# Editing a minibinder against an AraC family ligand binding domain

The target is an AraC family ligand binding domain-containing protein from Gammaproteobacteria.

Target sequence: YPFDLEFIAGLTQCEKGNYLDSIVDRQQGMHGYMLQLTTFGRGSVFDGKHDFTAHRGQLLLFTPNAVQHYHRHPESQYWHYKWVYFLPNPK

Starting binder sequence: EIDFDEDEDEVVVLFVDNPELQSALTEIVDFFGKDSSRMSGEDIEVLDRLISRLPRMVAPILKKIREARKKGGGDISSLLRSLKINN

Computed backbone of the complex, before any changes:
């Protein structure tokens, strides 16, 4: 059951046209914290009010319930990011 | 310990300028790149220590957000853009 995973991490390598080249759209966010580090290319991120670009070397923090709406920037061939997700108060 | 209070804490997405947090995230992701069925007990202990560091490293960021909220009387938009952690 996915709710009991207290911690997960990964590497997402979006490239124009590959199976990862899609929009993440979680309007209610998730219950835990997310940290995303862009390692290559550019991402497009919407926080519910503003659009901004995630550049290589930039680290994003999403608090619980923060809107998660992001995808590869249309002008960038790539968007690679390392990420971790963890619950605010692990049981 | 890192707890989130929906009444007191801000719901935000923000850039963080924290090289130590970047390094911790990178180390953790590299461990998840290993075949988990082949991880030793020592590997698991290292990963456990890395994961336990994340709440302690994020807590000061949340504290600064709370302080900015108090200072701005609930409007933290301009203060969040200038927020820096350990830089």
């Amino acid at each position: 059951y996915p709710f009991d995973l207290e911690f997960i991490a990964g590497l997402t390598q979006c490239e124009k046209g590959n199976y990862l080249d899609s929009i993440v759209d979680r309007q209610q966010g998730m219950h835990g914290y997310m940290l995303q580090l862009t390692t290559f290319g550019r991402g497009s991120v919407f926080d519910g009010k503003h659009d901004f670009t995630a550049h290589r070397g930039q680290l994003l923090l999403f608090t619980p319930n923060a809107v998660q709406h992001y995808h590869r920037h249309p002008e960038s061939q790539y968007w690679h990011y390392k990420w971790v997700y963890f619950l605010p108060n692990p049981k | 310990e890192i707890d989130f209070d929906e009444d007191e804490d801000e719901v935000v997405v923000l850039f963080v300028d924290n090289p130590e947090l970047q390094s911790a995230l990178t180390e953790i992701v590299d461990f998840f790149g290993k075949d988990s069925s082949r991880m030793s007990g020592e590997d698991i202990e290292v990963l456990d220590r890395l994961i336990s560091r994340l709440p302690r490293m994020v807590a000061p960021i949340l504290k600064k957000i709370r302080e900015a909220r108090k200072k701005g009387g609930g409007d933290i938009s301009s203060l969040l853009r200038s927020l820096k952690i350990n830089n």

Every structure and outcome here is computed, with a model's interface score, not an experiment, deciding each verdict.

## p.Leu25Glu

Leu25, in the binder's first helix, packs against target Leu35, Leu37, Lys82 and Val84. What happens when it becomes glutamate?

Prediction: The edit greatly destabilizes the complex, and no reliable pose emerges. Burying a charge among greasy side chains probably costs more than nearby Lys82 can repay.

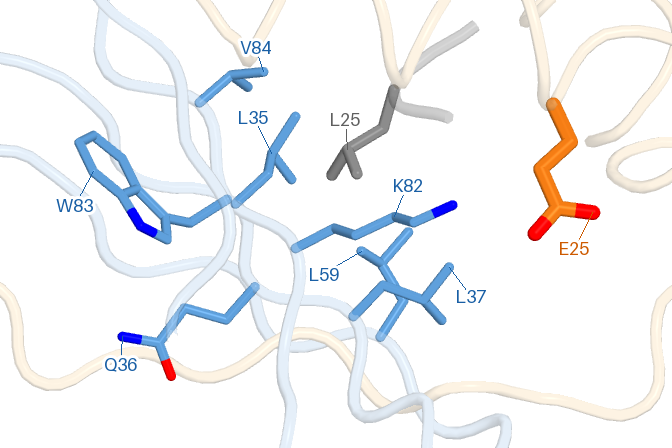
p.Leu25Glu laid onto the parent pose near Leu35, Leu37, Lys82 and Val84, with the old side chain gray, the new one orange and target residues blue. In every panel, a dashed line is a polar contact in that particular model; some don't hold up in repeat predictions, and the text doesn't count them.

## p.Leu21Phe

On the same helix, Leu21 touches target Leu35 and Leu59. How does phenylalanine fare here?

Prediction: This mutant ranks far worse, and its placement is uncertain. The site stays hydrophobic, so the ring's size or shape is the likely problem.

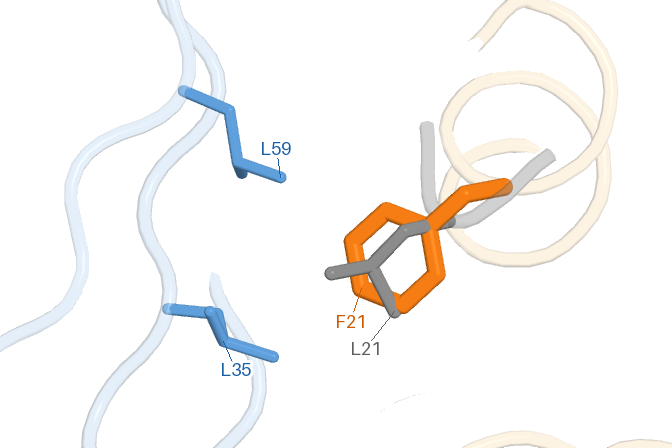
p.Leu21Phe beside target Leu35 and Leu59.

## p.Phe15Trp/p.Ile28Met/p.Val29Thr

Phe15, on the binder's strand, contacts target Phe52, Ala54, Gln58 and Leu60. In the first helix, Ile28 meets target Phe7 and Val84, and Val29 meets Lys82. What do these edits do together?

Prediction: The mutant is far inferior by the score and lacks a dependable pose. Tryptophan may crowd its site, but no edit can be blamed individually.

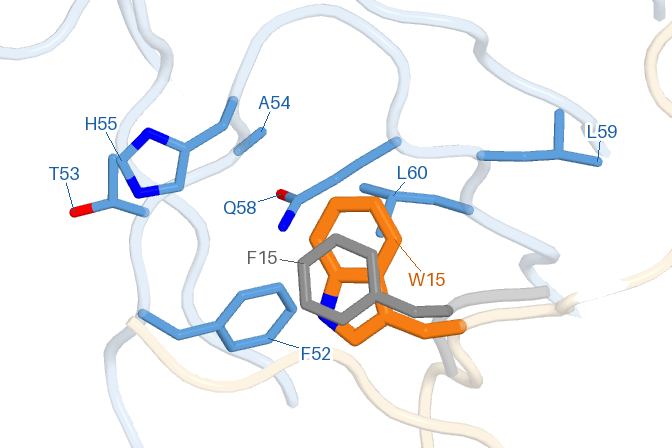
p.Phe15Trp with target Phe52, Ala54, Gln58 and Leu60.

## p.Leu62Asn

Leu62, in the binder's second helix, rests on target Tyr33. What follows from a small amide here?

Prediction: The mutant ranks worse, with no trustworthy pose. Asparagine may give up leucine's packing without reaching a hydrogen-bond partner. The starting design remains the parent sequence.

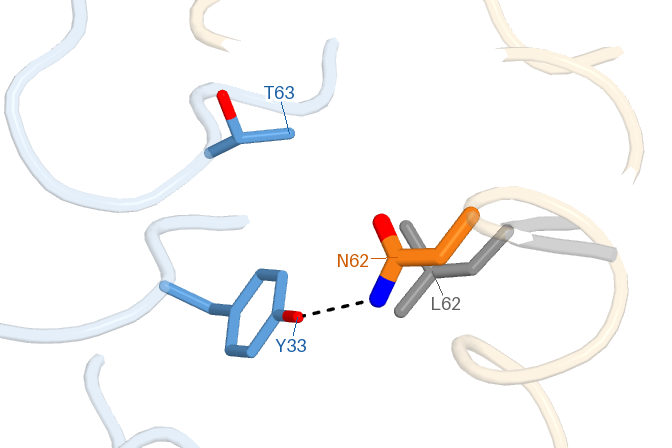
p.Leu62Asn near target Tyr33 and Thr63.

## p.Ile51Lys

Also in the second helix, Ile51 packs on target Phe7. What does lysine do in its place?

Prediction: The edit stabilizes the complex, and this mutant becomes the parent sequence. Lys51 still lies against Phe7, while binder Pro55 gains target Phe86 and binder Val58 gains Leu61 and Phe86. Lysine's hydrocarbon stem can plausibly cover the ring with its charge left in water, and the helix may seat better.

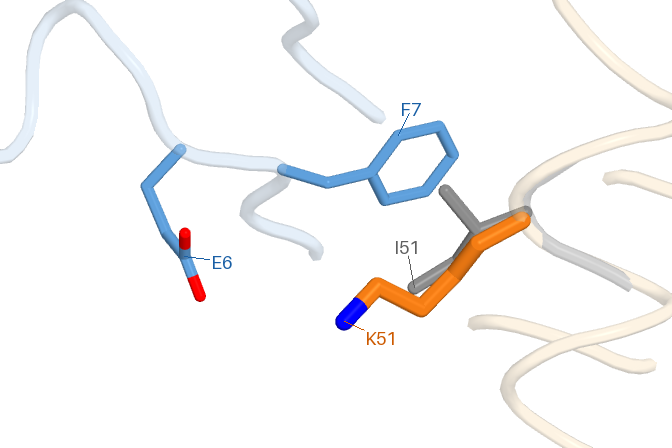
p.Ile51Lys with target Glu6 and Phe7.

## p.Ile2Leu/p.Leu14Val/p.Leu62Gln

Binder Ile2, in the opening loop, now has no steady contact. Leu14 pairs its backbone with target Leu61, and Leu62 rests on target Tyr33. How does this combination compare?

Prediction: It is far superior by the score, and all three edits enter the parent sequence. Leu2 packs on target Tyr33 and Phe86. Val14, a residue well suited to strands, keeps the backbone pairing and adds packing on Leu61. Gln62 hydrogen-bonds to Tyr33, perhaps reaching where the shorter asparagine could not. The credit cannot be divided among them.

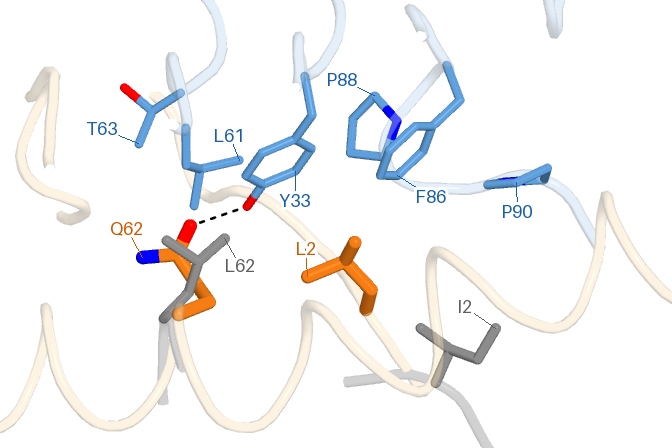
p.Ile2Leu and p.Leu62Gln with target Tyr33, Leu61 and Phe86.

## p.Leu54Asn

From the binder's second helix, Leu54 contacts target Phe7, Leu35, Val84 and Phe86. What is the effect of asparagine?

Prediction: The complex is strongly destabilized, and the model cannot place the binder confidently. A polar amide probably makes a poor substitute in this hydrophobic cluster.

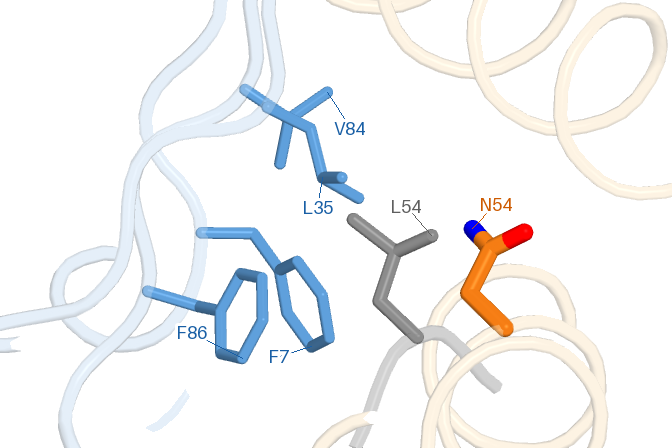
p.Leu54Asn among target Phe7, Leu35, Val84 and Phe86.

## p.Phe15Lys/p.Gln22Phe/p.Arg69Val

Binder Phe15 covers target Phe52, Ala54, Gln58 and Leu60. Gln22 packs on target Leu37 and Leu59 and hydrogen-bonds to the Gly57 backbone, while Arg69 has no steady partner. Where does this mutant rank?

Prediction: It ranks far worse. Lys15 loses Ala54, Phe22 keeps the packing but not the hydrogen bond, and Val69 stays clear of the target. Either loss could matter, and binder Leu2 and Phe4 also shed contacts.

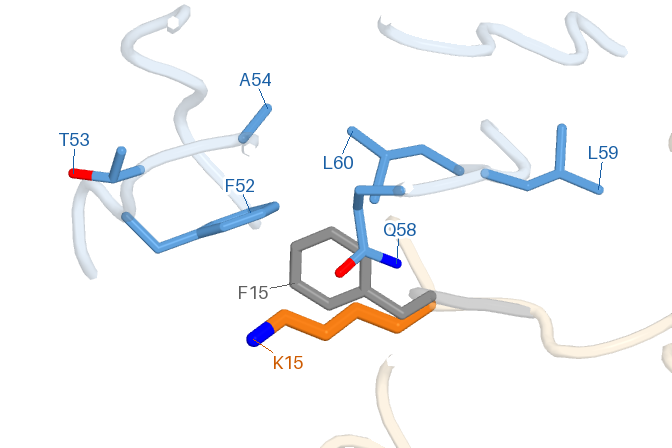
p.Phe15Lys with target Phe52, Ala54, Gln58 and Leu60.

## p.Leu2Met/p.Val14Thr/p.Arg81His

Binder Leu2 touches target Tyr33 and Phe86, and Val14 pairs with and packs on Leu61. Arg81, in the third helix, forms a salt bridge with target Asp47 and leans on Phe52. What comes of editing all three?

Prediction: The score places this mutant far below the parent sequence. Met2 and His81 hold no steady contacts, and Thr14 retains only the backbone pairing. Lost packing and the lost salt bridge may both contribute.

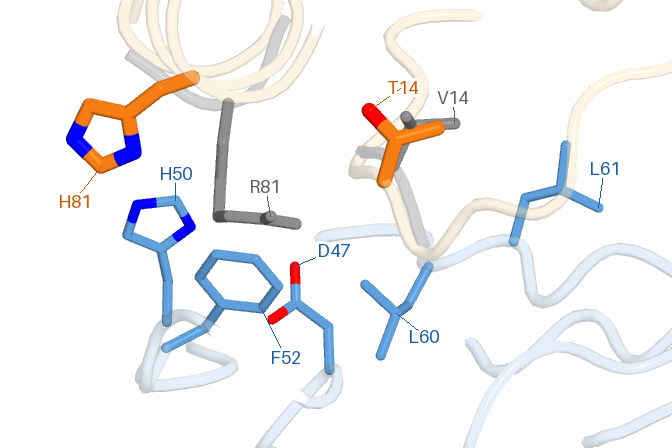
p.Val14Thr and p.Arg81His with target Asp47, Phe52 and Leu61.

## p.Ser78Asp

Ser78, in the binder's third helix, only grazes target His50. What does a negative charge do here?

Prediction: The ranking is essentially unchanged, and the parent sequence stays. Asp78 finds no steady partner, which suggests a peripheral position.

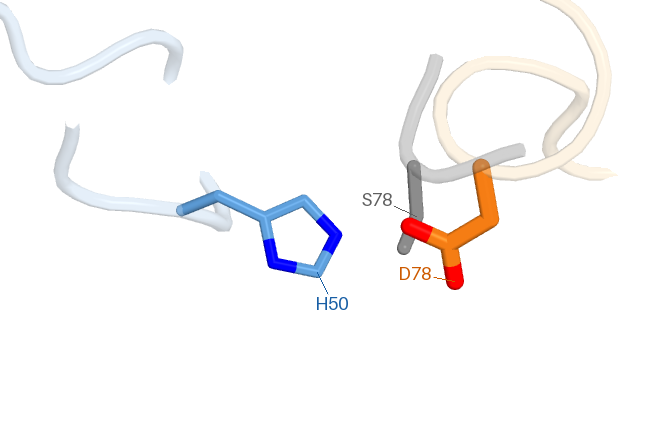
p.Ser78Asp near target His50.

## p.Ile28Val

Binder Ile28 packs against target Phe7 and Val84. What happens when it is one carbon smaller?

Prediction: The two rank about level, so isoleucine is retained. Val28 keeps Phe7 but loses Val84, and binder Leu54 loses Leu35 and Phe86. Binder Leu25 picks up target Trp83 and Val84, which may compensate.

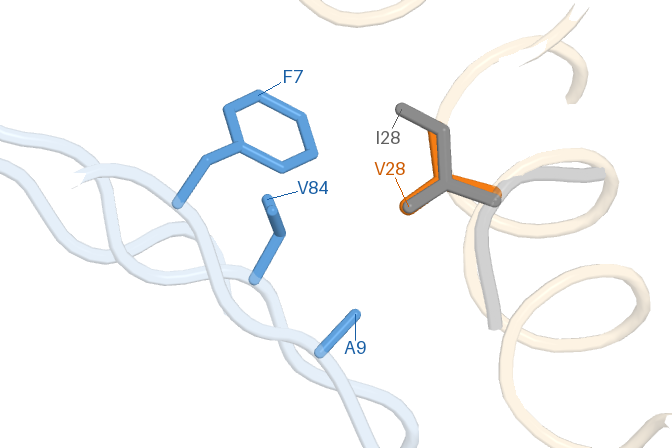
p.Ile28Val with target Phe7, Ala9 and Val84.

## p.Glu10Val/p.Val16Arg/p.Ser52Asn

Binder Glu10 brushes target Thr63, and Ser52 has no steady contact. Val16, just past the binder's strand, pairs its backbone with target Leu59 and packs against it. How does the complex respond?

Prediction: It is greatly destabilized. Val10 packs on target Asn65 and Ala66, but Arg16 loses Leu59 and Asn52 makes no lasting contact. Binder Val11 replaces Val12 as the backbone partner of target Thr63, suggesting that the strand has slipped out of register.

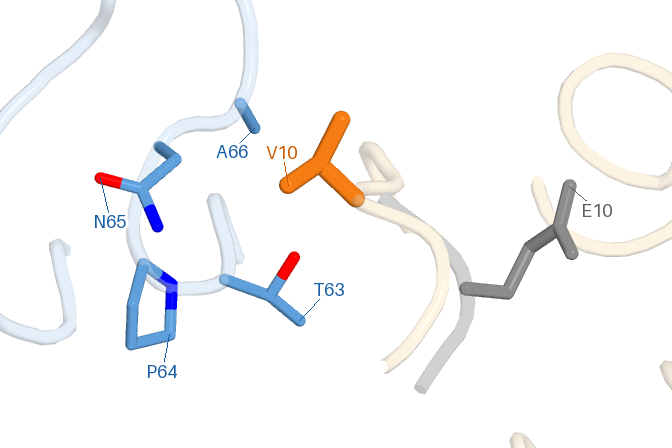
p.Glu10Val near target Thr63, Asn65 and Ala66, with the old binder laid onto the new pose.

## p.Glu1Trp/p.Phe32Val/p.Ile65Trp

Binder Glu1 has no steady partner, Phe32 packs on target Phe7 and Ala9, and Ile65 lightly touches target Leu61 and Thr63. What results from moving aromatic bulk around?

Prediction: The mutant is inferior by the score. Trp1 reaches target Asn89, Trp65 packs on Leu61 and Thr63, and Val32 keeps Ala9 but trades Phe7 for Phe3. Binder Leu25 loses Leu37, and Val58 loses Leu61 and Phe86, so the new contacts may come at the expense of central packing.

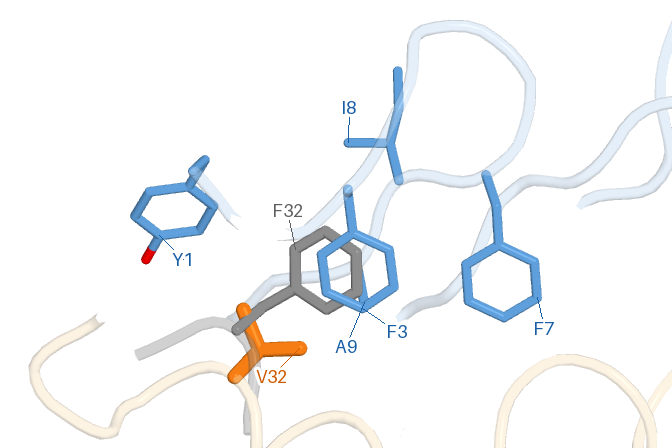
p.Phe32Val with target Phe3, Phe7 and Ala9.

## p.Phe4Leu/p.Val16Ala/p.Phe32Tyr

Binder Phe4 lies against target Thr63, Pro64 and Pro88. Val16 holds target Leu59, and Phe32 meets Phe7 and Ala9. How do two smaller side chains and an added hydroxyl fare?

Prediction: This mutant ranks much worse. Tyr32 adds packing on target Ile8 and a hydrogen bond to the Phe7 backbone, but Leu4 and Ala16 lose their contacts. Binder Val11 again takes over Thr63, so a shifted strand may be responsible.

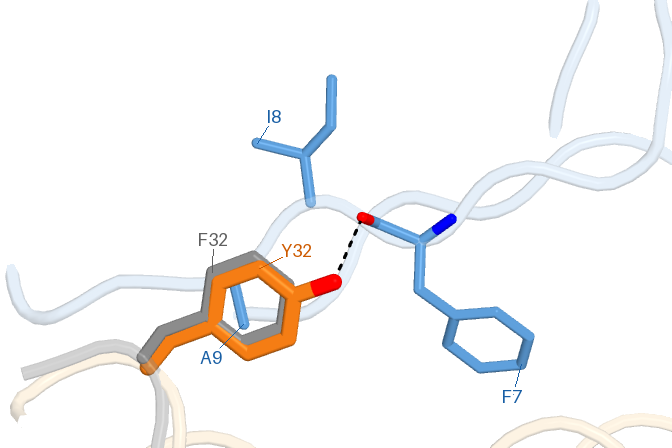
p.Phe32Tyr with target Phe7, Ile8 and Ala9.

## p.Val16Arg

Binder Val16 engages target Leu59 through both backbone and side chain. What does arginine do here on its own?

Prediction: It sharply destabilizes the complex. Arg16 merely skims target Gly57 and Gln58, and binder Val11 once more pairs with Thr63. This edit alone could therefore account for the earlier mutant that contained it. Since the alanine mutant shifts similarly, valine's fit against Leu59 probably holds the strand in register.

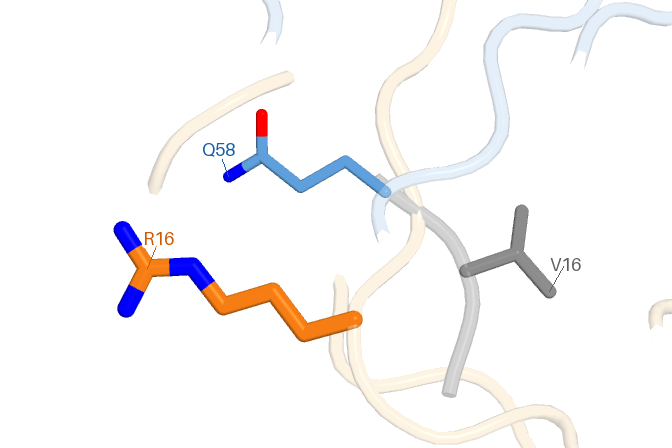
p.Val16Arg near target Gln58, with the old binder laid onto the new pose.

## p.Leu54Pro

Binder Leu54 sits among target Phe7, Leu35, Val84 and Phe86. What does proline do at this position?

Prediction: The mutant is far inferior by the score, with no credible pose. Like asparagine, proline probably fails to fill the hydrophobic site, and it may also distort the helix.

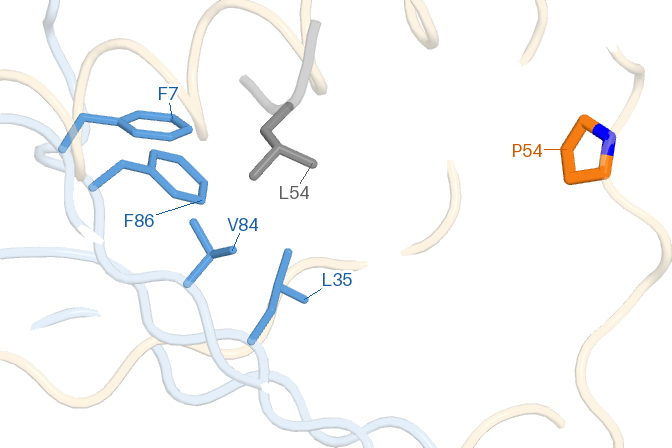
p.Leu54Pro laid onto the parent pose among target Phe7, Leu35, Val84 and Phe86.

## What this target wants from a binder

The best design is p.Ile2Leu/p.Leu14Val/p.Ile51Lys/p.Leu62Gln. It ranks far better than the start, and its predicted interface is confident.

Final sequence: ELDFDEDEDEVVVVFVDNPELQSALTEIVDFFGKDSSRMSGEDIEVLDRLKSRLPRMVAPIQKKIREARKKGGGDISSLLRSLKINN

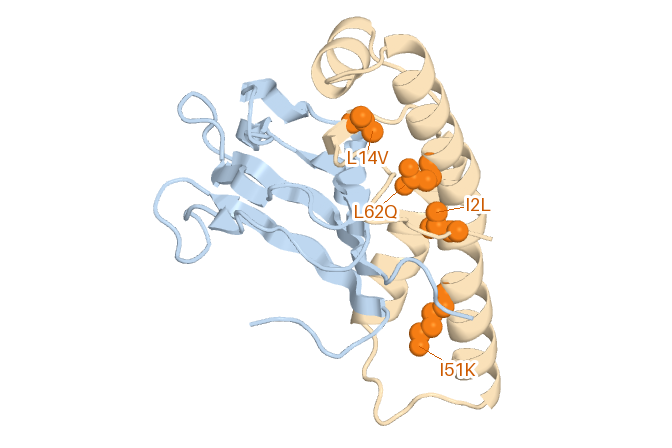
The final complex, with the target pale blue, the binder pale orange and side chains that differ from the start as orange spheres.

The predictions favor a binder strand whose Val12, Val14 and Val16 pair with target Thr63, Leu61 and Leu59, with valine at position 16 apparently fixing the register. They also favor leucine at binder positions 21, 25 and 54, covering the hydrophobic face around target Leu35.

At the rim, long polar side chains suit the modelled interface: binder Lys51 over target Phe7, Gln62 at Tyr33 and Arg81 at Asp47. Binder Leu2, Phe4, Phe15, Gln22 and Phe32 also look worth keeping, although they, like Val14, Gln62 and Arg81, are tested only in combinations. Position 28 accepts isoleucine or valine, and position 78 serine or aspartate.

The predictions argue against charge or polarity in the hydrophobic center, a ring at position 21, proline at 54, asparagine at 62 and arginine at 16. Extra peripheral contacts do not appear to make up for a slipped strand or looser central packing.